Side-chain substitutions in a minibinder against a Thermoprotei YHS domain-containing protein

The starting design was a helical minibinder of 72 residues, and it could not be placed with confidence on its target, a YHS domain-containing protein from Thermoprotei. All structures and effects described here were computed from models of the binding interface, not measured.

Target sequence: MAKIVARGSLICPVCKCSLQRLILLGSGKLLKISEVSRKVPLTIYNGLKYYFCCEDCRERFLKNPEYYINESKNVVVCPVCFAERDRGNAIKIEYQSLEVYTCGCPHCEEAFLNDPASFLETIEE

Starting design: NLLARHSRYWRKRYPPEKVARLERVIRRVMAEHRRRTGDDNPSPEEALAAIRREGPDDHYLESAFLAALAQQ

A model of the two together, with the target as the first chain:
Amino acid sequence: MAKIVARGSLICPVCKCSLQRLILLGSGKLLKISEVSRKVPLTIYNGLKYYFCCEDCRERFLKNPEYYINESKNVVVCPVCFAERDRGNAIKIEYQSLEVYTCGCPHCEEAFLNDPASFLETIEE
Amino acid sequence: NLLARHSRYWRKRYPPEKVARLERVIRRVMAEHRRRTGDDNPSPEEALAAIRREGPDDHYLESAFLAALAQQ
């Protein structure tokens, strides 16, 4: 089933980082979430897919999955600048039933509102 | 180099004082990289680390850099 999400929102639940941001910093290229998800370690836990920045994070998750799920559940990522924030420290924007969180910078909020579709991606669940 | 690839983006979109500050940091990183390696082509990770040291509470610097990087 296809789903619309904000770019940058695929995170490693152990290190709480955006996987797109990490690859962008390491390679200089912004890959779509669908491309990143094919290149990184993953596991299925209770019917849900979880993705990791490295095998070490995947192994740590498997030792205590509920801990990392709970620790990371409030992490959001600004789709404009890829800042990682706790949900309570970000600015929420509702767009067509999607909740998008920006970092709080006026430029990022303005950029998203001027062209929301350019900061959204479609993924398979 | 990072300036040649990305400066047009942030110069169009961010206040001149923030752009000047960001470009000073990037030039410093480029010069340090050149002294160590012989070229002025630091990684985005090296540049981001320096940007964060310059102003950890100044979202404009990090935001401008990362947003520009994402356009390439």

Each design was made from, and compared with, the best one so far, called the working design. All substitutions were in the binder.

1. Leu66Pro replaced a leucine in helix 4 whose partners were unknown, since the starting design had no settled position. The predicted effect was negative. The variant had no reliable placement either. Proline lacks the backbone amide hydrogen that helical hydrogen bonds require, so it may have disturbed the helix.

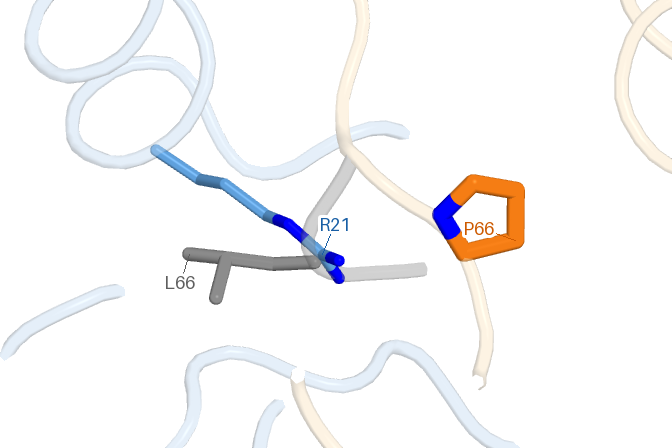
Leu66Pro near target Arg21, with the old binder laid onto the new pose; the old side chain is gray, the new one orange and the target's residues blue. In every panel, a dashed line is a polar contact in that particular model; the text follows the consensus of the predictions, so the two can differ.

2. Ser63Val exchanged a small polar residue in helix 4, also without assignable contacts, for a branched hydrophobic one. It was predicted to be deleterious. The binding arrangement stayed uncertain, though valine's extra bulk or its modest tendency to form helices could have contributed.

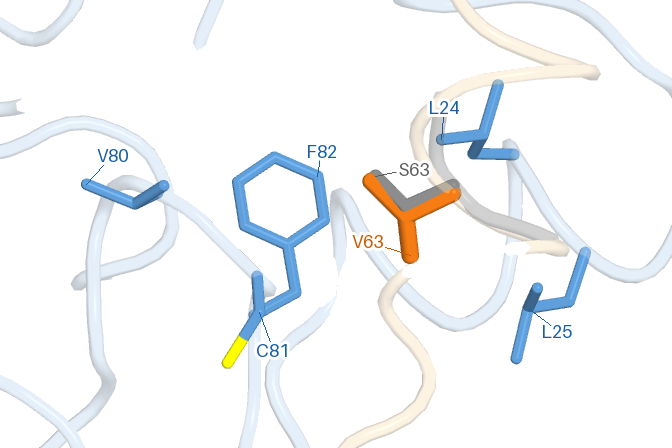
Ser63Val with target Leu24, Leu25, Val80, Cys81 and Phe82, the old binder laid onto the new pose.

3. Tyr14Leu+His59Trp removed an aromatic ring from a loop and enlarged one in helix 4. Neither original residue had a known partner. Together the substitutions had a negative predicted effect, and without a dependable pose their contributions could not be separated.

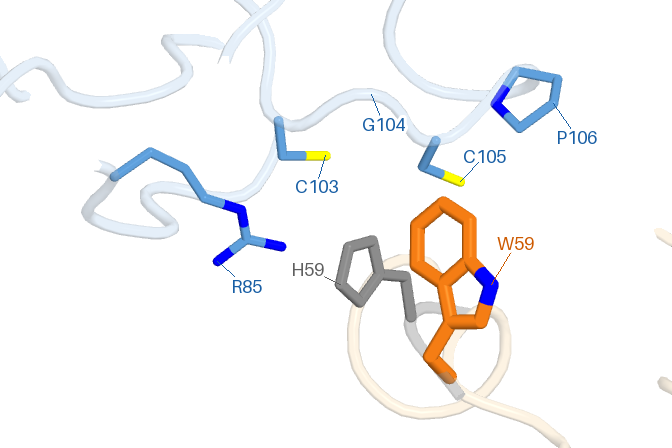
His59Trp with target Arg85 and the stretch from Cys103 to Pro106.

4. Leu69Phe put an aromatic ring late in helix 4, where the leucine's contacts were undetermined. This was predicted to be deleterious. No trustworthy contacts emerged to explain why.

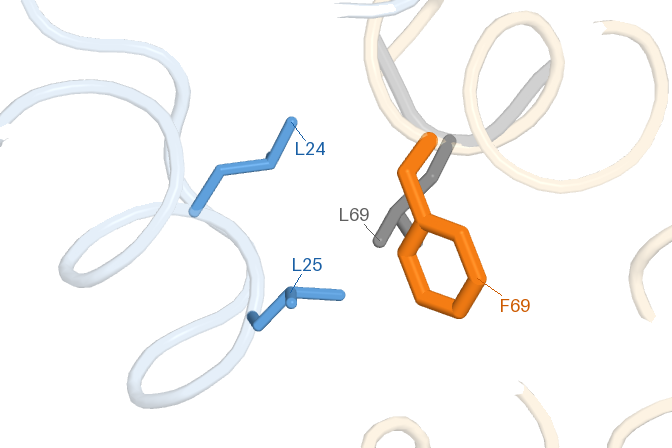
Leu69Phe beside target Leu24 and Leu25.

5. Glu62Tyr traded an acidic residue of helix 4, with no established partner, for a neutral aromatic one. The predicted effect was negative. The binder's position remained unresolved, and so did the cause.

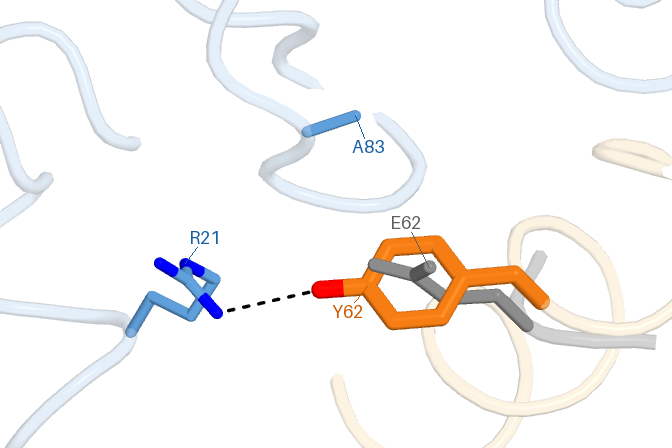
Glu62Tyr with target Arg21 and Ala83.

6. Ser63His placed an imidazole ring at the helix 4 serine, whose surroundings were still undefined. Histidine was predicted to be deleterious, again without a clear pose. Since valine had also fared worse than serine, limited room was one possible explanation.

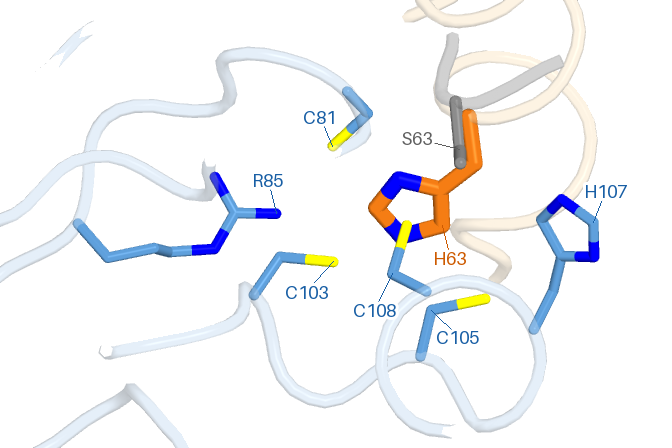
Ser63His among target Cys81, Arg85, Cys103, Cys105, His107 and Cys108.

7. Leu69Met+Ala70Gln gave longer, flexible side chains to two neighbors in helix 4, neither with known contacts. The pair had a negative predicted effect. The modelled complex was too uncertain to suggest a reason.

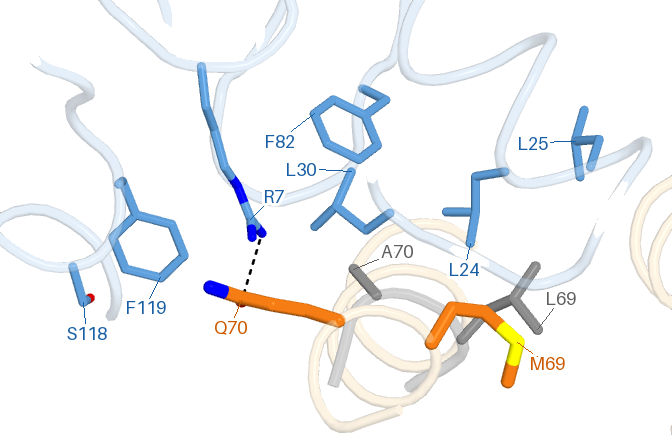
Leu69Met+Ala70Gln with target residues including Arg7, Leu24, Leu25, Leu30 and Phe82.

8. Leu69Ile+Ala70Ser changed the same unplaced pair, moving a branch closer to the backbone and adding a hydroxyl. It was predicted to be deleterious, and there were no dependable contacts to interpret. The starting sequence remained the working design.

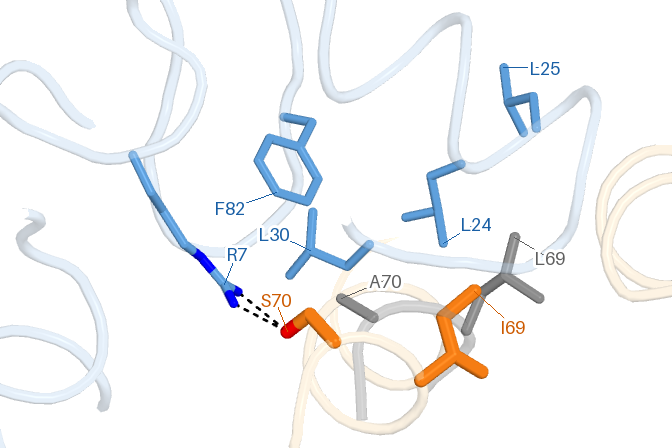
Leu69Ile+Ala70Ser with target Arg7, Leu24, Leu25, Leu30 and Phe82.

9. Leu48Phe enlarged a hydrophobic residue in helix 3 that had no defined partner. Here the predicted effect was positive. The binder now took a credible position, with Phe48 resting against Arg21 and Leu25 on a target helix. A broad ring can cover both a leucine and the hydrocarbon stem of an arginine, which may have helped anchor the binder. This became the working design.

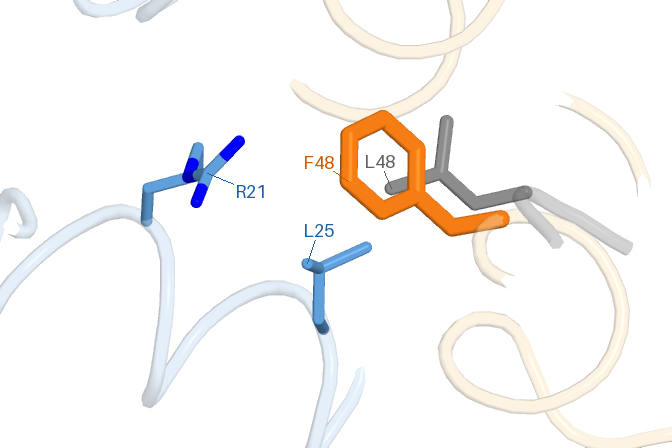
Leu48Phe beside target Arg21 and Leu25.

10. Tyr9Glu+Tyr14Met replaced two tyrosines that met target His107: Tyr9 in helix 1 through a hydrogen bond, and Tyr14 in a loop through packing. The pair was predicted to be strongly deleterious, and the binder could no longer be placed reliably. Losing the aromatic setting around the histidine was a likely cause, although neither substitution was tested alone.

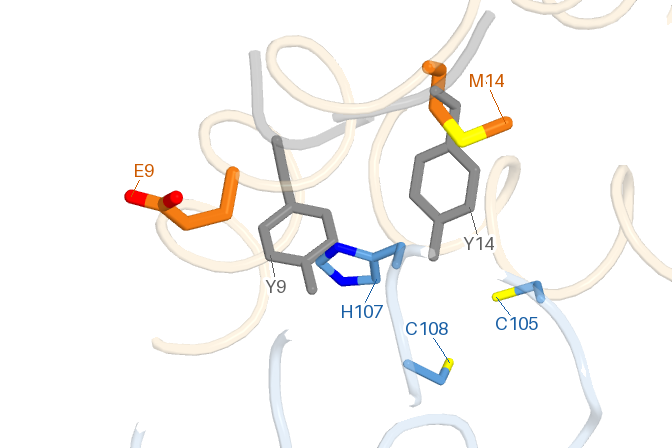
Tyr9Glu+Tyr14Met laid onto the earlier design's pose, with target Cys105, His107 and Cys108.

11. Leu66Ile reshaped the helix 4 residue that lay against target Arg21, Leu25 and Cys81. The predicted effect was large and negative, and the pose became uncertain. Isoleucine is as large as leucine but branches nearer the backbone, a shape that may have fitted poorly in this particular version of the interface.

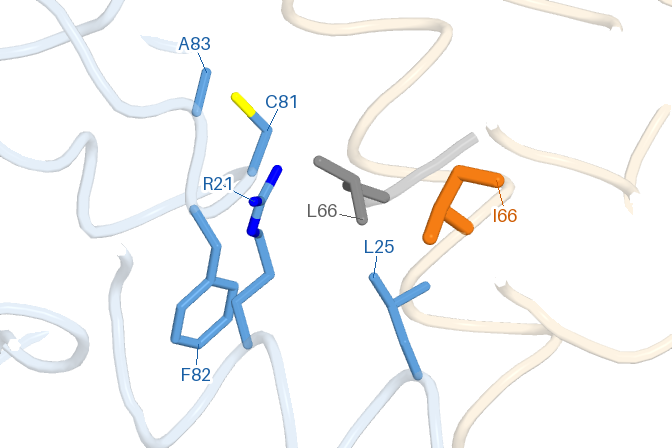
Leu66Ile laid onto the earlier design's pose, with target Arg21, Leu25, Cys81, Phe82 and Ala83.

12. Arg13Leu put a hydrophobic residue in place of the helix 1 arginine that leaned on target His107. It was predicted to be deleterious. The variant had no well-defined placement, perhaps because a wholly nonpolar side chain was a poor neighbor for the polar imidazole.

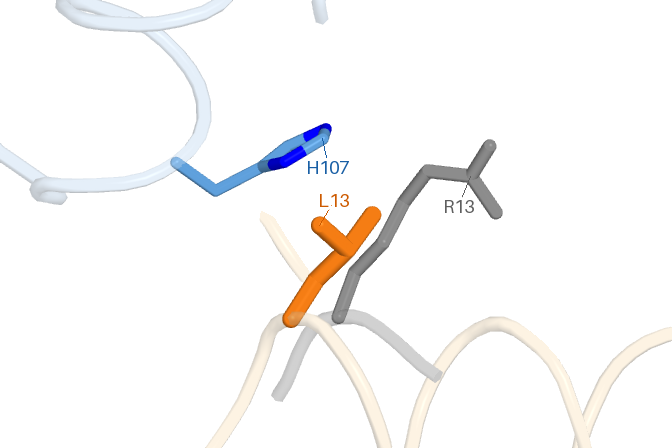
Arg13Leu laid onto the earlier design's pose, beside target His107.

13. Arg13Asn exchanged that same arginine, in contact with target His107, for a short, neutral amide. The substitution was predicted to be strongly beneficial. Asn13 kept the histidine contact, binder Tyr9 now packed against that ring as well, and binder Gln72 reached target Leu30. Binder Leu66 meanwhile lost touch with target Arg21. A compact polar residue probably let helix 1 settle more closely around the histidine. Asn13 joined Phe48 in the working design.

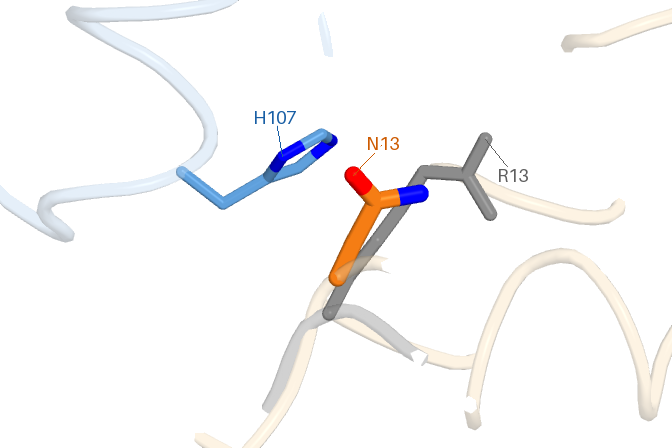
Arg13Asn beside target His107.

14. Asn13Gln kept the amide but added one methylene to the side chain touching target His107. Its predicted effect was negative. Gln13 found no consistent partner, and the binder shifted. Tyr9 lost its hydrogen bond to target His107, while binder Ala67 and Ala70 parted from target Cys81 and Phe82, respectively. Length therefore seemed to matter here as well as polarity.

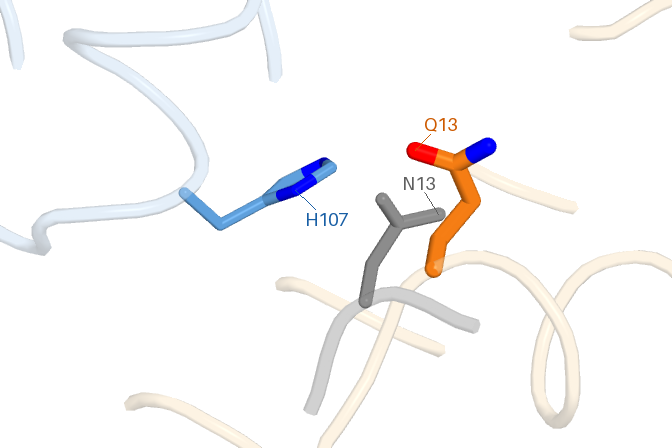
Asn13Gln beside target His107.

15. Tyr60Glu+Leu66Ile altered two residues of helix 4. Tyr60 had only grazed target Pro106, whereas Leu66 sat against target Leu25 and Cys81. The combination was predicted to be beneficial, and both substitutions were carried forward. Glu60 contacted target Cys105, and Ile66 kept the leucine's partners while adding target Phe82, which binder Ala70 no longer touched. Leu66Ile alone had been strongly deleterious in the prediction for design 11, so its effect may have depended on Asn13 or Glu60. Alternatively, a gain from Glu60 may have outweighed a cost from Ile66.

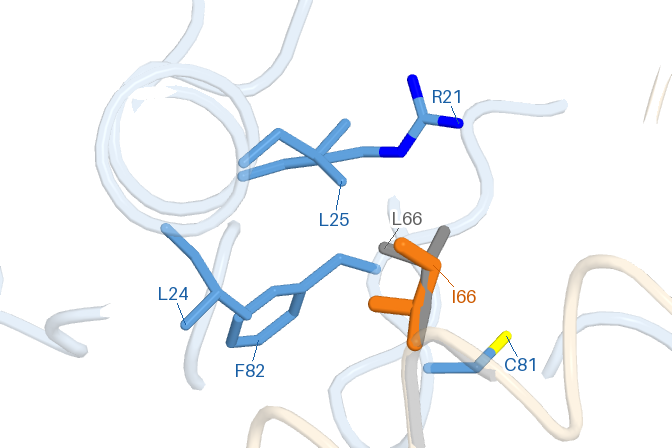
Leu66Ile with target Arg21, Leu24, Leu25, Cys81 and Phe82.

16. Phe48Tyr added a hydroxyl to the helix 3 ring, which by then rested on target Leu25. The change was predicted to be about neutral, and the working design kept phenylalanine. Tyr48 retained the leucine contact and formed a hydrogen bond to target Arg21. However, binder Gln72 lost its packing against target Lys29 and its hydrogen bonds to the backbone of target Gly28 and Leu30. The gain and the losses may have cancelled.

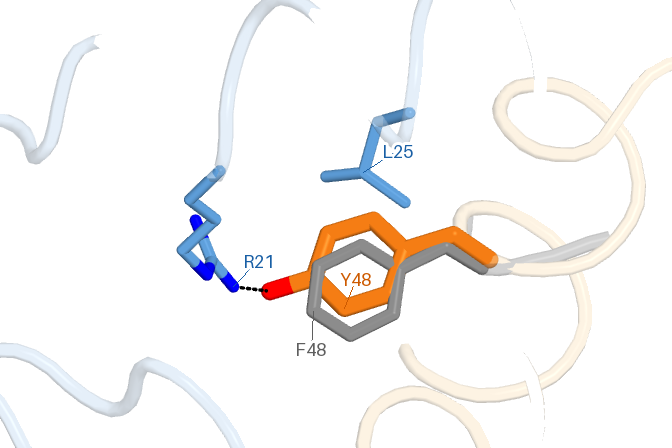
Phe48Tyr beside target Arg21 and Leu25.

17. Ser63Phe introduced a large ring where the helix 4 serine met Cys81 in a target loop. The predicted effect was strongly negative. Phe63 touched target Cys81, Ala83, Arg85 and Cys103, but binder Glu60 left target Cys105, and Gln72 lost both its contact with target Lys29 and its hydrogen bond to the Leu30 backbone. The ring probably acted as a wedge, gaining local contacts at the expense of the overall fit.

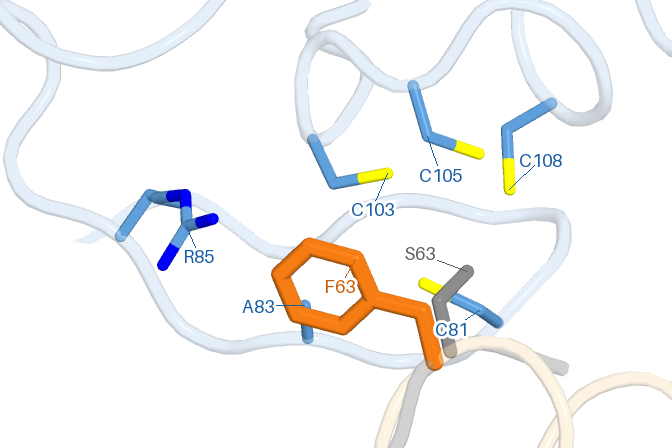
Ser63Phe among target Cys81, Ala83, Arg85, Cys103, Cys105 and Cys108.

The best design overall was design 15, which carried Arg13Asn+Leu48Phe+Tyr60Glu+Leu66Ile. It ranked far above the starting design, and its interface was predicted with confidence.

Final design: NLLARHSRYWRKNYPPEKVARLERVIRRVMAEHRRRTGDDNPSPEEAFAAIRREGPDDHELESAFIAALAQQ

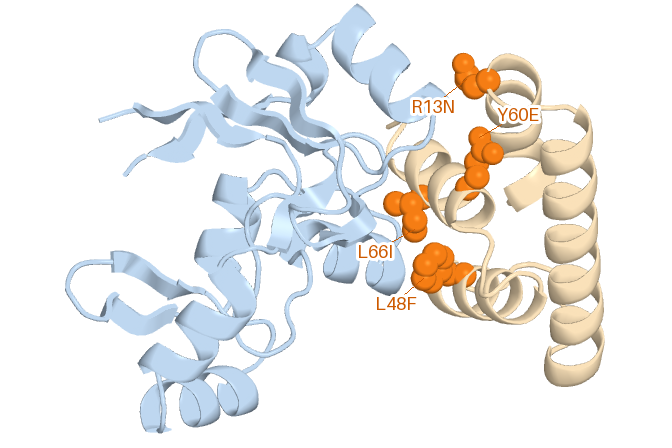
The whole final complex, with the target pale blue, the binder pale orange and the side chains that differ from the start as orange spheres.

The predictions favored a binder that surrounded target His107 with aromatic and compact polar side chains. Tyr9 supplied a hydrogen bond and packing, with Asn13 and Tyr14 also lying against the histidine. Asparagine was preferred at position 13 over arginine, leucine and glutamine.

They also favored hydrophobic cover for target Leu24 and Leu25 and the segment from Val80 to Phe82. An aromatic ring at binder position 48 met Leu25, supported by Pro44 and a backbone-to-backbone hydrogen bond from Glu45. On helix 4, an aliphatic residue at position 66 bridged target Leu25 and Cys81, with isoleucine favored only in the company of Asn13 and Glu60. Binder Ala67 lay against target Val80 and Cys81, the small Ser63 against Cys81, and Leu69 against Leu24. Binder Glu60 reached target Cys105, and the polar Gln72 held the target loop from Gly28 to Leu30.

The predictions disfavored replacing both tyrosines near the histidine and enlarging Ser63. On the weaker evidence of designs without a reliable pose, they also disfavored proline at position 66, tyrosine at 62, Tyr14Leu+His59Trp and every variant that replaced Leu69. Added contacts did not bring a predicted benefit in the designs that also loosened the hold of Gln72 on its loop.